Side-chain changes in a nanobody against a DUF4265 protein

The target was a DUF4265 domain-containing protein from Cytophagales.

Target sequence: MHKSRQESLSDSYTKVYFHFFNTVLDEDYTESLWAQVVNAEEGKYRLDNIPFFVKSYALADIVYAQLQNEELVVQGLVAESGNSTLQIIFFKEKLIHQVQNKLESMGCDWEGSHLPDYFSVNIPKQLVYKPIERYLQELEKQEVLSYREACLAHGSS

Starting nanobody, numbered sequentially along the chain: EVQLVESGGGLVQPGGSLTLSCAASGFIFRAYNFAWYRQAPGKKRELVAGVFLDGTTSYMDSVKGRFTISRDNAKNSVYLQMNSLRAEDTAVYYCAALSPFEEEPEDMYWGQGTLVTVSS

Modelled complex:
């Protein structure tokens, strides 16, 4: 019996799920992201969130996902958007707002959740990464934050 | 500087209860994952219970229903409530912290450990 949860229209949105190992839980952890349906019959979806924990994916990437136990589980990348993803943890809460505003002024997008000290950053493909990298590296050296290049699509600069 | 200080270990009879505490400092506590490990004489260190930064918990099979891990972000503390204790629970218990950016056990920060002895 064939059951489909995917919509055939490109304007539809759904949740896609990433499974990855969580060392402290000693088990798989799941992160869900909203995605636009590109082609449900081919299992293709465009990410509409900045990944918060998962690595190797960026906003607007097209992924392949298959239905498993009522969840569309991402199996791999279909097409890179060219955007990059950073993930940031702050050590000095007083500076979070200032850093978020600076990143926005440089053209980045960011998303947070109920974790006010942790947020993800999208670096649009048209930006030059090096100035953003230098800014964050200086803050990391000063122990204001730590960051991870979760998905770096930008070339060396 | 990350620091983890365990307390609450001691001698307890089988069937008894004990609460372990771990006071953490030197980082933004709510942004870290925490776990309790234990090591009995002659055995390798094993994961007992973990709590992810979003509050999700997991337990080794032998302690499910008897042990409860919790975190108190306001007090920068992690707890392990141990009930229905058995002789096999005798071990040194360690609090561990792991940044969500680190994925390997060797990247954990460790406390000094606190001894739990379950004996009649």
């Amino acid at each position: 019996m064939h059951k489909s949860r995917q919509e055939s229209l490109s304007d539809s949105y759904t949740k896609v799920y990433f499974h990855f190992f969580n060392t402290v839980l000693d088990e798989d952890y799941t992160e869900s992201l909203w995605a636009q349906v590109v082609n449900a019959e081919e299992g293709k979806y465009r990410l509409d969130n900045i990944p918060f924990f998962v690595k190797s994916y960026a906003l607007a990437d097209i992924v392949y996902a298959q239905l498993q136990n009522e969840e569309l589980v991402v199996q791999g990348l279909v097409a890179e958007s060219g955007n990059s993803t950073l993930q940031i943890i702050f050590f000095k809460e007083k500076l979070i707002h200032q850093v978020q505003n600076k990143l926005e002024s440089m053209g980045c997008d960011w998303e947070g959740s109920h974790l006010p000290d942790y947020f993800s950053v999208n670096i649009p493909k048209q930006l030059v990464y090096k100035p953003i990298e230098r800014y964050l590296q200086e803050l990391e050296k000063q122990e204001v934050l730590s960051y991870r290049e979760a998905c770096l699509a930008h070339g060396s600069s | 500087e990350v620091q983890l200080v365990e307390s609450g270990g001691g001698l307890v009879q089988p069937g008894g209860s004990l609460t372990l505490s771990c006071a953490a400092s030197g980082f933004i506590f709510r942004a870290y994952n925490f776990a309790w490990y234990r090591q009995a004489p002659g055995k390798k260190r094993e994961l007992v219970a973990g709590v992810f930064l979003d509050g999700t918990t997991s337990y080794m099979d032998s302690v499910k229903g008897r042990f409860t891990i919790s975190r108190d972000n306001a007090k920068n503390s992690v707890y392990l409530q141990m009930n229905s204790l058995r002789a096999e629970d005798t071990a040194v218990y360690y609090c561990a912290a792991l940044s969500p950016f680190e994925e390997e056990p060797e990247d954990m920060y460790w406390g000094q450990g606190t001894l739990v002895t379950v004996s009649s």

All structures and outcomes described here were computed, and none was measured in an experiment.

The first candidate carried Phe52Ile in the binder's CDR2, where phenylalanine had touched target Leu25, Tyr29 and Phe53. The change produced a large gain in predicted binding, and this candidate became the parent sequence. Isoleucine kept Leu25 and Tyr29 and traded Phe53 for target Val24, suggesting that a compact, branched side chain suited this hydrophobic patch.

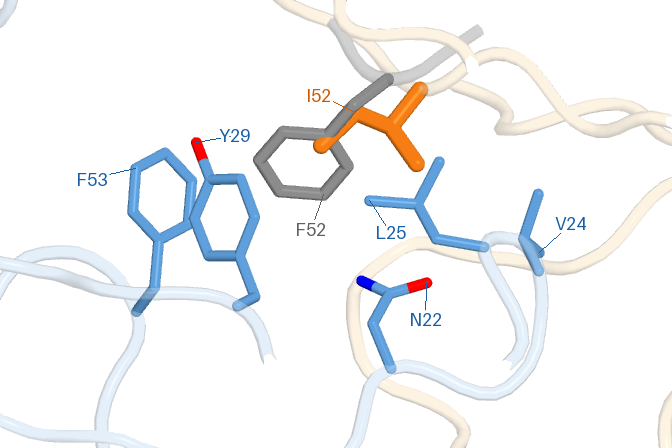
Phe52Ile, with the old side chain in gray, the new in orange, and target residues including Val24, Leu25, Tyr29 and Phe53 in blue. Dashes in these pictures mark polar contacts in a single prediction; the text follows the consensus of the predictions, so the two can differ.

Ile28Asn altered a CDR1 residue resting against target Phe91. The variant was predicted to bind about as well as the parent sequence and was not kept. Asparagine still met the ring, so this contact apparently did not require a hydrophobic residue.

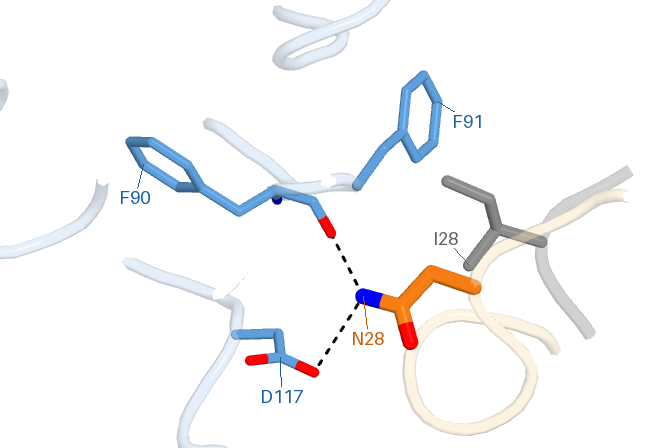
Ile28Asn beside target Phe90, Phe91 and Asp117.

Asn33Trp, Thr56Ile and Glu103Thr came together, one in each CDR. Asn33 had touched target Val24, Thr56 had met target Leu25 and Tyr29, and Glu103 had formed salt bridges with target Lys55 and Arg148. The binder ended up binding far worse in the model. Tryptophan shifted to target Asn22, isoleucine found no steady partner, and threonine lost both bridges while retaining backbone hydrogen bonding to target Thr23. Any of these could have contributed.

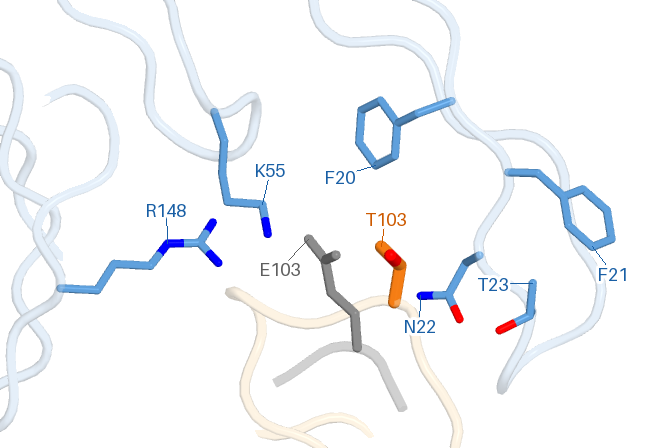
Glu103Thr near target Thr23, Lys55 and Arg148.

Arg30Lys replaced a CDR1 arginine that formed salt bridges with target Glu93 and Asp117. It seemed to leave predicted affinity where it was, and the parent sequence stood. Lysine, also positively charged, made both bridges.

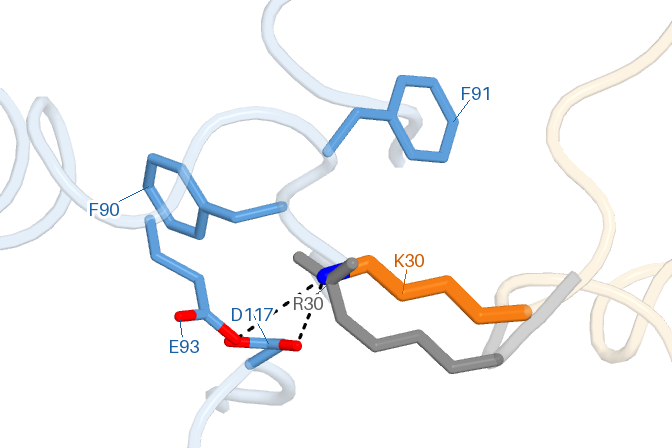
Arg30Lys with target Glu93 and Asp117.

Thr56Ile was then tried alone, at the CDR2 position beside target Leu25 and Tyr29. According to the prediction, it bound much like the parent sequence, which was retained. Isoleucine touched the same pair, while binder Asp54 gained a hydrogen bond to target His114 and binder Leu53 lost target Tyr118, perhaps an even trade.

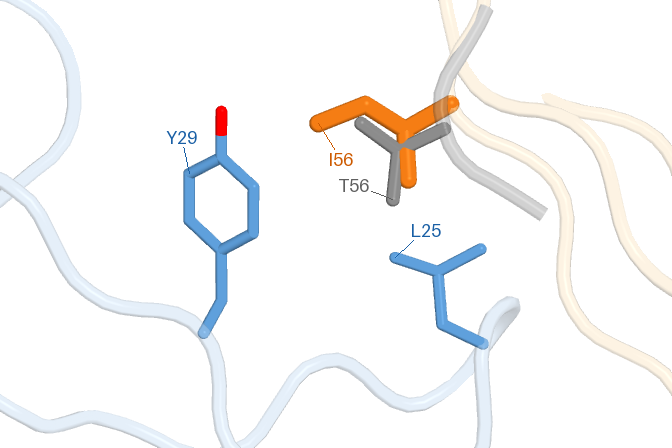
Thr56Ile beside target Leu25 and Tyr29.

Leu98Val shortened a CDR3 side chain lying against target Thr23 and Val24. Introduced into the parent sequence, it produced a loss in computed binding. Valine only grazed Val24, and binder Pro105 also lost Thr23. Leucine's extra length was probably needed to reach this target loop.

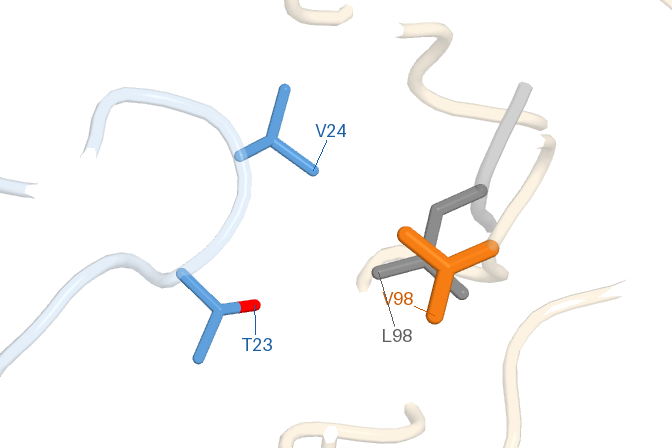
Leu98Val with target Thr23 and Val24.

The next candidate combined Ile28Asn, Arg30Lys and Ala31Gly in CDR1. On the target, the isoleucine had touched Phe91, the arginine Glu93 and Asp117, and the alanine Ile89 and Phe91. The variant was expected to bind more avidly and became the parent sequence. Asparagine kept Phe91, lysine added that ring to its salt bridges, and glycine only brushed alanine's partners. The first two changes had been neutral singly, so removing the methyl group may have let the loop settle, but Ala31Gly was never tested alone.

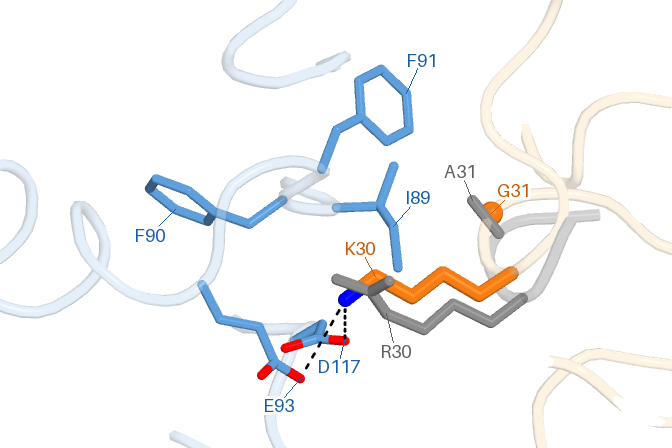
Arg30Lys and Ala31Gly near target Ile89, Phe91, Glu93 and Asp117.

Thr56Ile returned alongside Pro100Ile in CDR3. The threonine now touched only target Leu25, and the proline just reached target Arg148. With this pair the binder ended up binding far better in the model, and both changes were carried forward. Ile56 contacted target Leu25 and Tyr29, while Ile100 lay against target Ile89 and Tyr118. Burying more hydrophobic surface plausibly helped. The earlier neutral result for Thr56Ile hinted at position 100, though no candidate isolated it.

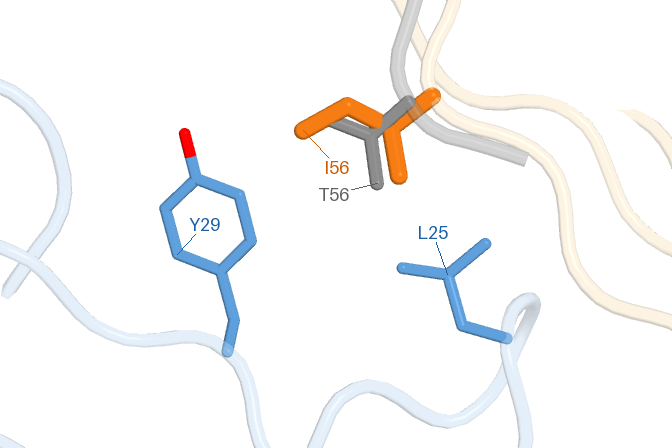
Thr56Ile with target Leu25 and Tyr29.

Phe101Tyr added a hydroxyl to a CDR3 ring surrounded by target Gln87, Ile89, Tyr118, Ser146, Tyr147 and Arg148. This appeared to leave predicted affinity lower. Tyrosine hydrogen-bonded to the target backbone at Gln87, Ile89 and Ser146 but lost its packing against Gln87 and Tyr118. The new bonds may not have repaid the cost of stripping water from the hydroxyl and disturbing the ring's fit.

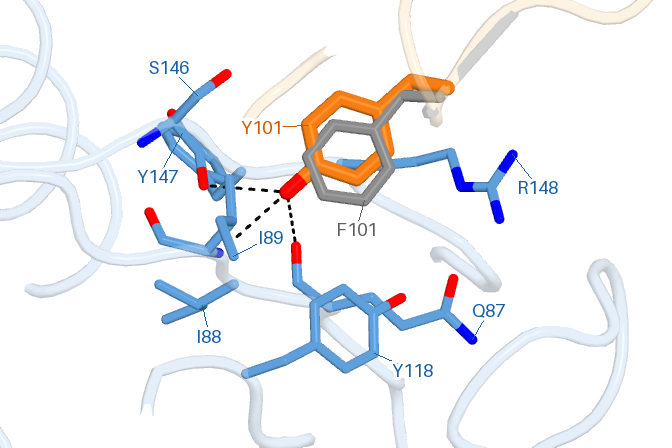
Phe101Tyr among target Gln87, Ile89, Tyr118 and Ser146.

Phe101Asn put a small polar residue into the same pocket. According to the prediction, this variant bound far worse than the parent sequence. Asparagine hydrogen-bonded to target Ser146 and touched Arg148 but lost the ring's other partners, probably leaving the pocket underfilled.

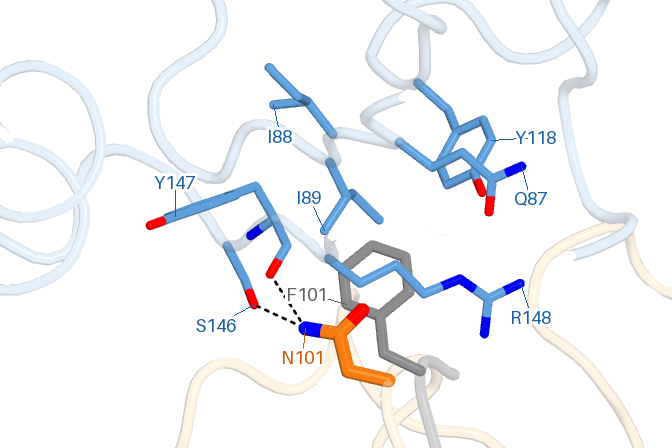
Phe101Asn among target Ile89, Tyr118, Ser146 and Arg148.

Gly50Phe and Leu53Ile were paired in CDR2. The glycine had skimmed target Val24 and Leu25, and the leucine had contacted target Ile89, Leu115 and Tyr118. Together the changes produced a large loss in predicted binding. Phenylalanine reached target Leu25 and Glu27, isoleucine kept only Leu115, and binder Asn33 and Ile52 both lost target Val24. Crowding at 50 and poorer reach at 53 were both plausible causes.

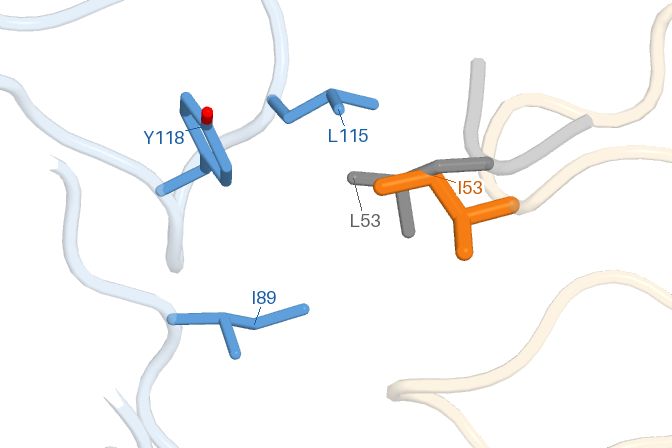
Leu53Ile with target Ile89, Leu115 and Tyr118.

Gly50Pro and Phe101Leu replaced the same glycine and the pocket-filling ring. This candidate was predicted to bind far less avidly than the parent sequence. Proline met target Glu27, leucine lost target Gln87 and Tyr118, and binder Asn33 and Ile52 again parted from target Val24. Either a constrained backbone or a looser pocket could have been responsible.

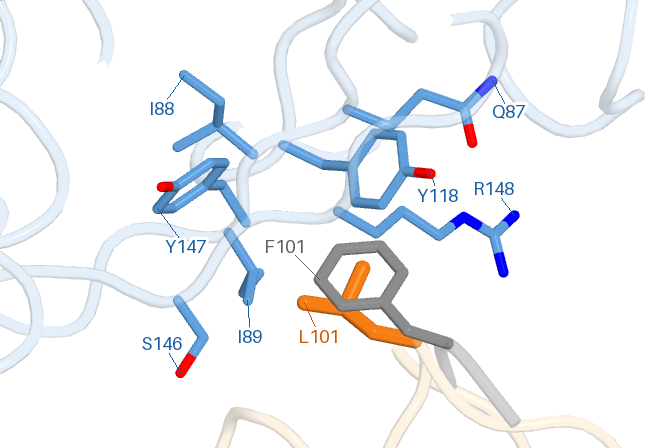
Phe101Leu among target Gln87, Ile89, Tyr118 and Tyr147.

Gly50Asp came with Ser58Arg, also in CDR2. Both old residues had bordered target Leu25, with serine hydrogen-bonding to its backbone. The modelled binder ended up binding far worse. Arginine kept that bond and added a salt bridge to target Asp26, but aspartate sat close to the like charge of target Glu27. Repulsion, or the recurring loss of target Val24 by binder Asn33 and Ile52, may have outweighed the new bridge.

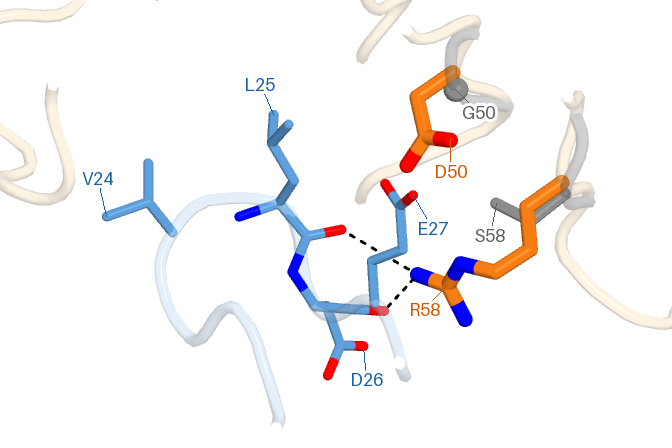
Ser58Arg and Gly50Asp beside target Val24, Leu25, Asp26 and Glu27.

Glu103Asp shortened the CDR3 acid that paired with target Lys55 and Arg148. It seemed to leave computed affinity about unchanged and was not adopted. Aspartate retained Lys55 and the backbone hydrogen bond to target Thr23, suggesting that the Arg148 bridge was dispensable.

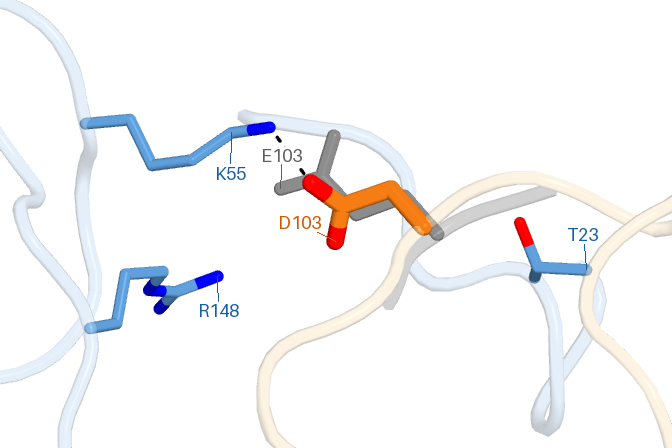
Glu103Asp with target Thr23, Lys55 and Arg148.

Asn28Met, Lys30Leu and Val51Trp followed. Asparagine had touched target Phe91, lysine had bonded to target Glu93, Asp117 and the Phe90 backbone, and the CDR2 valine had grazed target Val24. In the parent sequence, the trio produced a large drop in predicted binding. Methionine added target Glu143, leucine touched only Phe91, and tryptophan remained marginal to Val24. Lysine's polar bonds were gone, but tryptophan might also have strained the binder's own fold, and the contacts did not settle the cause.

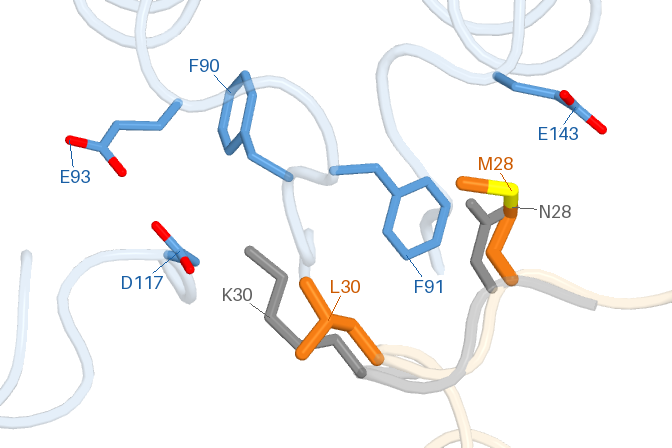
Lys30Leu and Asn28Met near target Phe91, Glu93, Asp117 and Glu143.

Asn28Ile restored the starting residue beside target Phe91, while Ile52Tyr replaced the side chain touching target Val24, Leu25 and Tyr29. The variant was expected to bind much less avidly than the parent sequence. Ile28 added target Glu143, whereas tyrosine met target Leu25 and Glu27 and gave up Val24 and Tyr29. This fitted the idea that rings suited position 52 poorly, although the two changes were not separated.

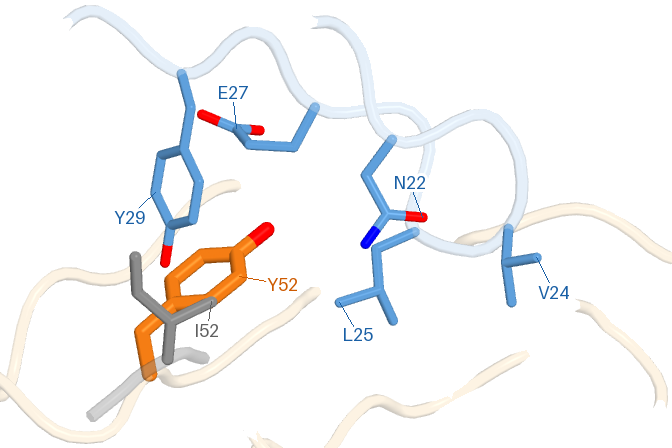
Ile52Tyr beside target Val24, Leu25, Glu27 and Tyr29.

Another candidate joined Lys30His, Asp54Tyr and Ile100Leu. On the target, lysine had bridged Glu93 and Asp117, aspartate had hydrogen-bonded to Tyr29 and touched His114 and Leu115, and isoleucine had met Ile89 and Tyr118. According to the prediction, it bound far worse than the parent sequence. Histidine and tyrosine both hydrogen-bonded to target Asp117, and leucine kept its predecessor's partners. The Tyr29 bond vanished and binder Ile52 and Leu53 shed contacts, so a displaced CDR2 was one possible explanation.

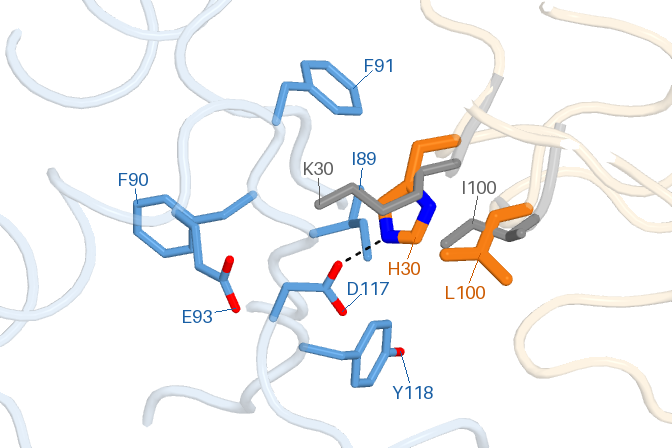
Lys30His and Ile100Leu with target Ile89, Glu93, Asp117 and Tyr118.

Lys30Asn, on its own, removed the charge facing target Glu93 and Asp117. It produced no net change in predicted binding and was not kept. Asparagine made only glancing contact with target Ile89, Phe91 and Asp117. Lysine's salt bridges therefore seemed to contribute little, perhaps because water competed for those charges.

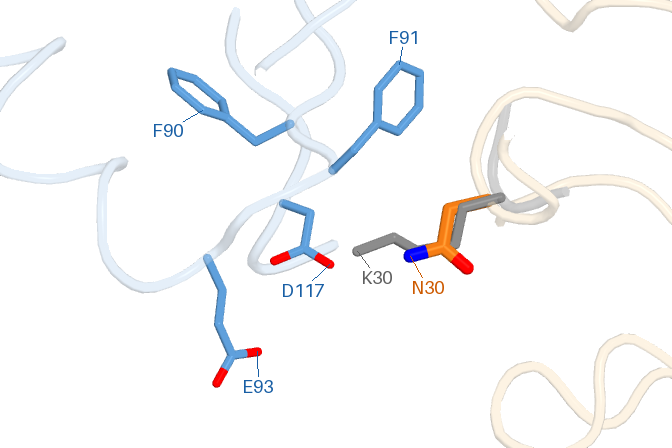
Lys30Asn near target Phe91, Glu93 and Asp117.

The best candidate overall carried Ile28Asn, Arg30Lys, Ala31Gly, Phe52Ile, Thr56Ile and Pro100Ile. Its interface was modelled with confidence, and it was predicted to bind far better than the starting nanobody.

Its sequence: EVQLVESGGGLVQPGGSLTLSCAASGFNFKGYNFAWYRQAPGKKRELVAGVILDGITSYMDSVKGRFTISRDNAKNSVYLQMNSLRAEDTAVYYCAALSIFEEEPEDMYWGQGTLVTVSS

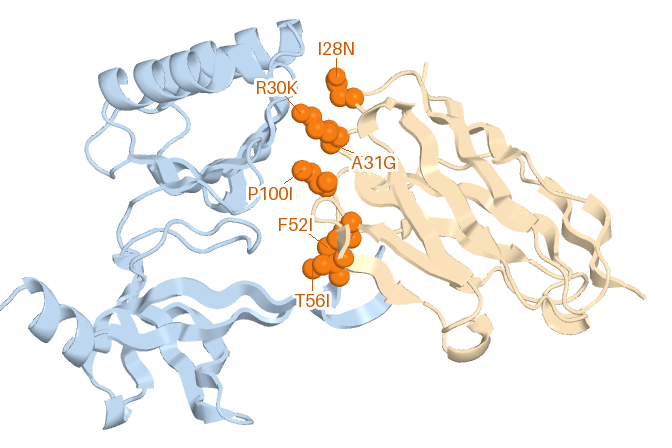
The whole final complex, with the target in pale blue, the binder in pale orange, and side chains differing from the start as orange spheres.

Taken together, the predictions favored well-fitted hydrophobic side chains on two target surfaces. Around target Ile89, Tyr118 and Ser146 to Arg148, they preferred binder Phe101 to tyrosine or asparagine, with Ile100 and Leu53 alongside. Along target Thr23 to Tyr29, they preferred isoleucine to a ring at binder position 52 and leucine to valine at 98, with Ile56 adding contact. The best design also kept hydrogen bonds from binder Asp54 and Ser58, and an acid at 103 facing target Lys55, where either length served.

Binder positions 28 and 30 tolerated the single changes tried. Every candidate that replaced binder Gly50 or introduced tryptophan at 33 or 51 was predicted to bind far worse, though always with other changes present, so these were best avoided. Above all, the predictions did not favor extra hydrogen bonds or salt bridges that came at the expense of close packing.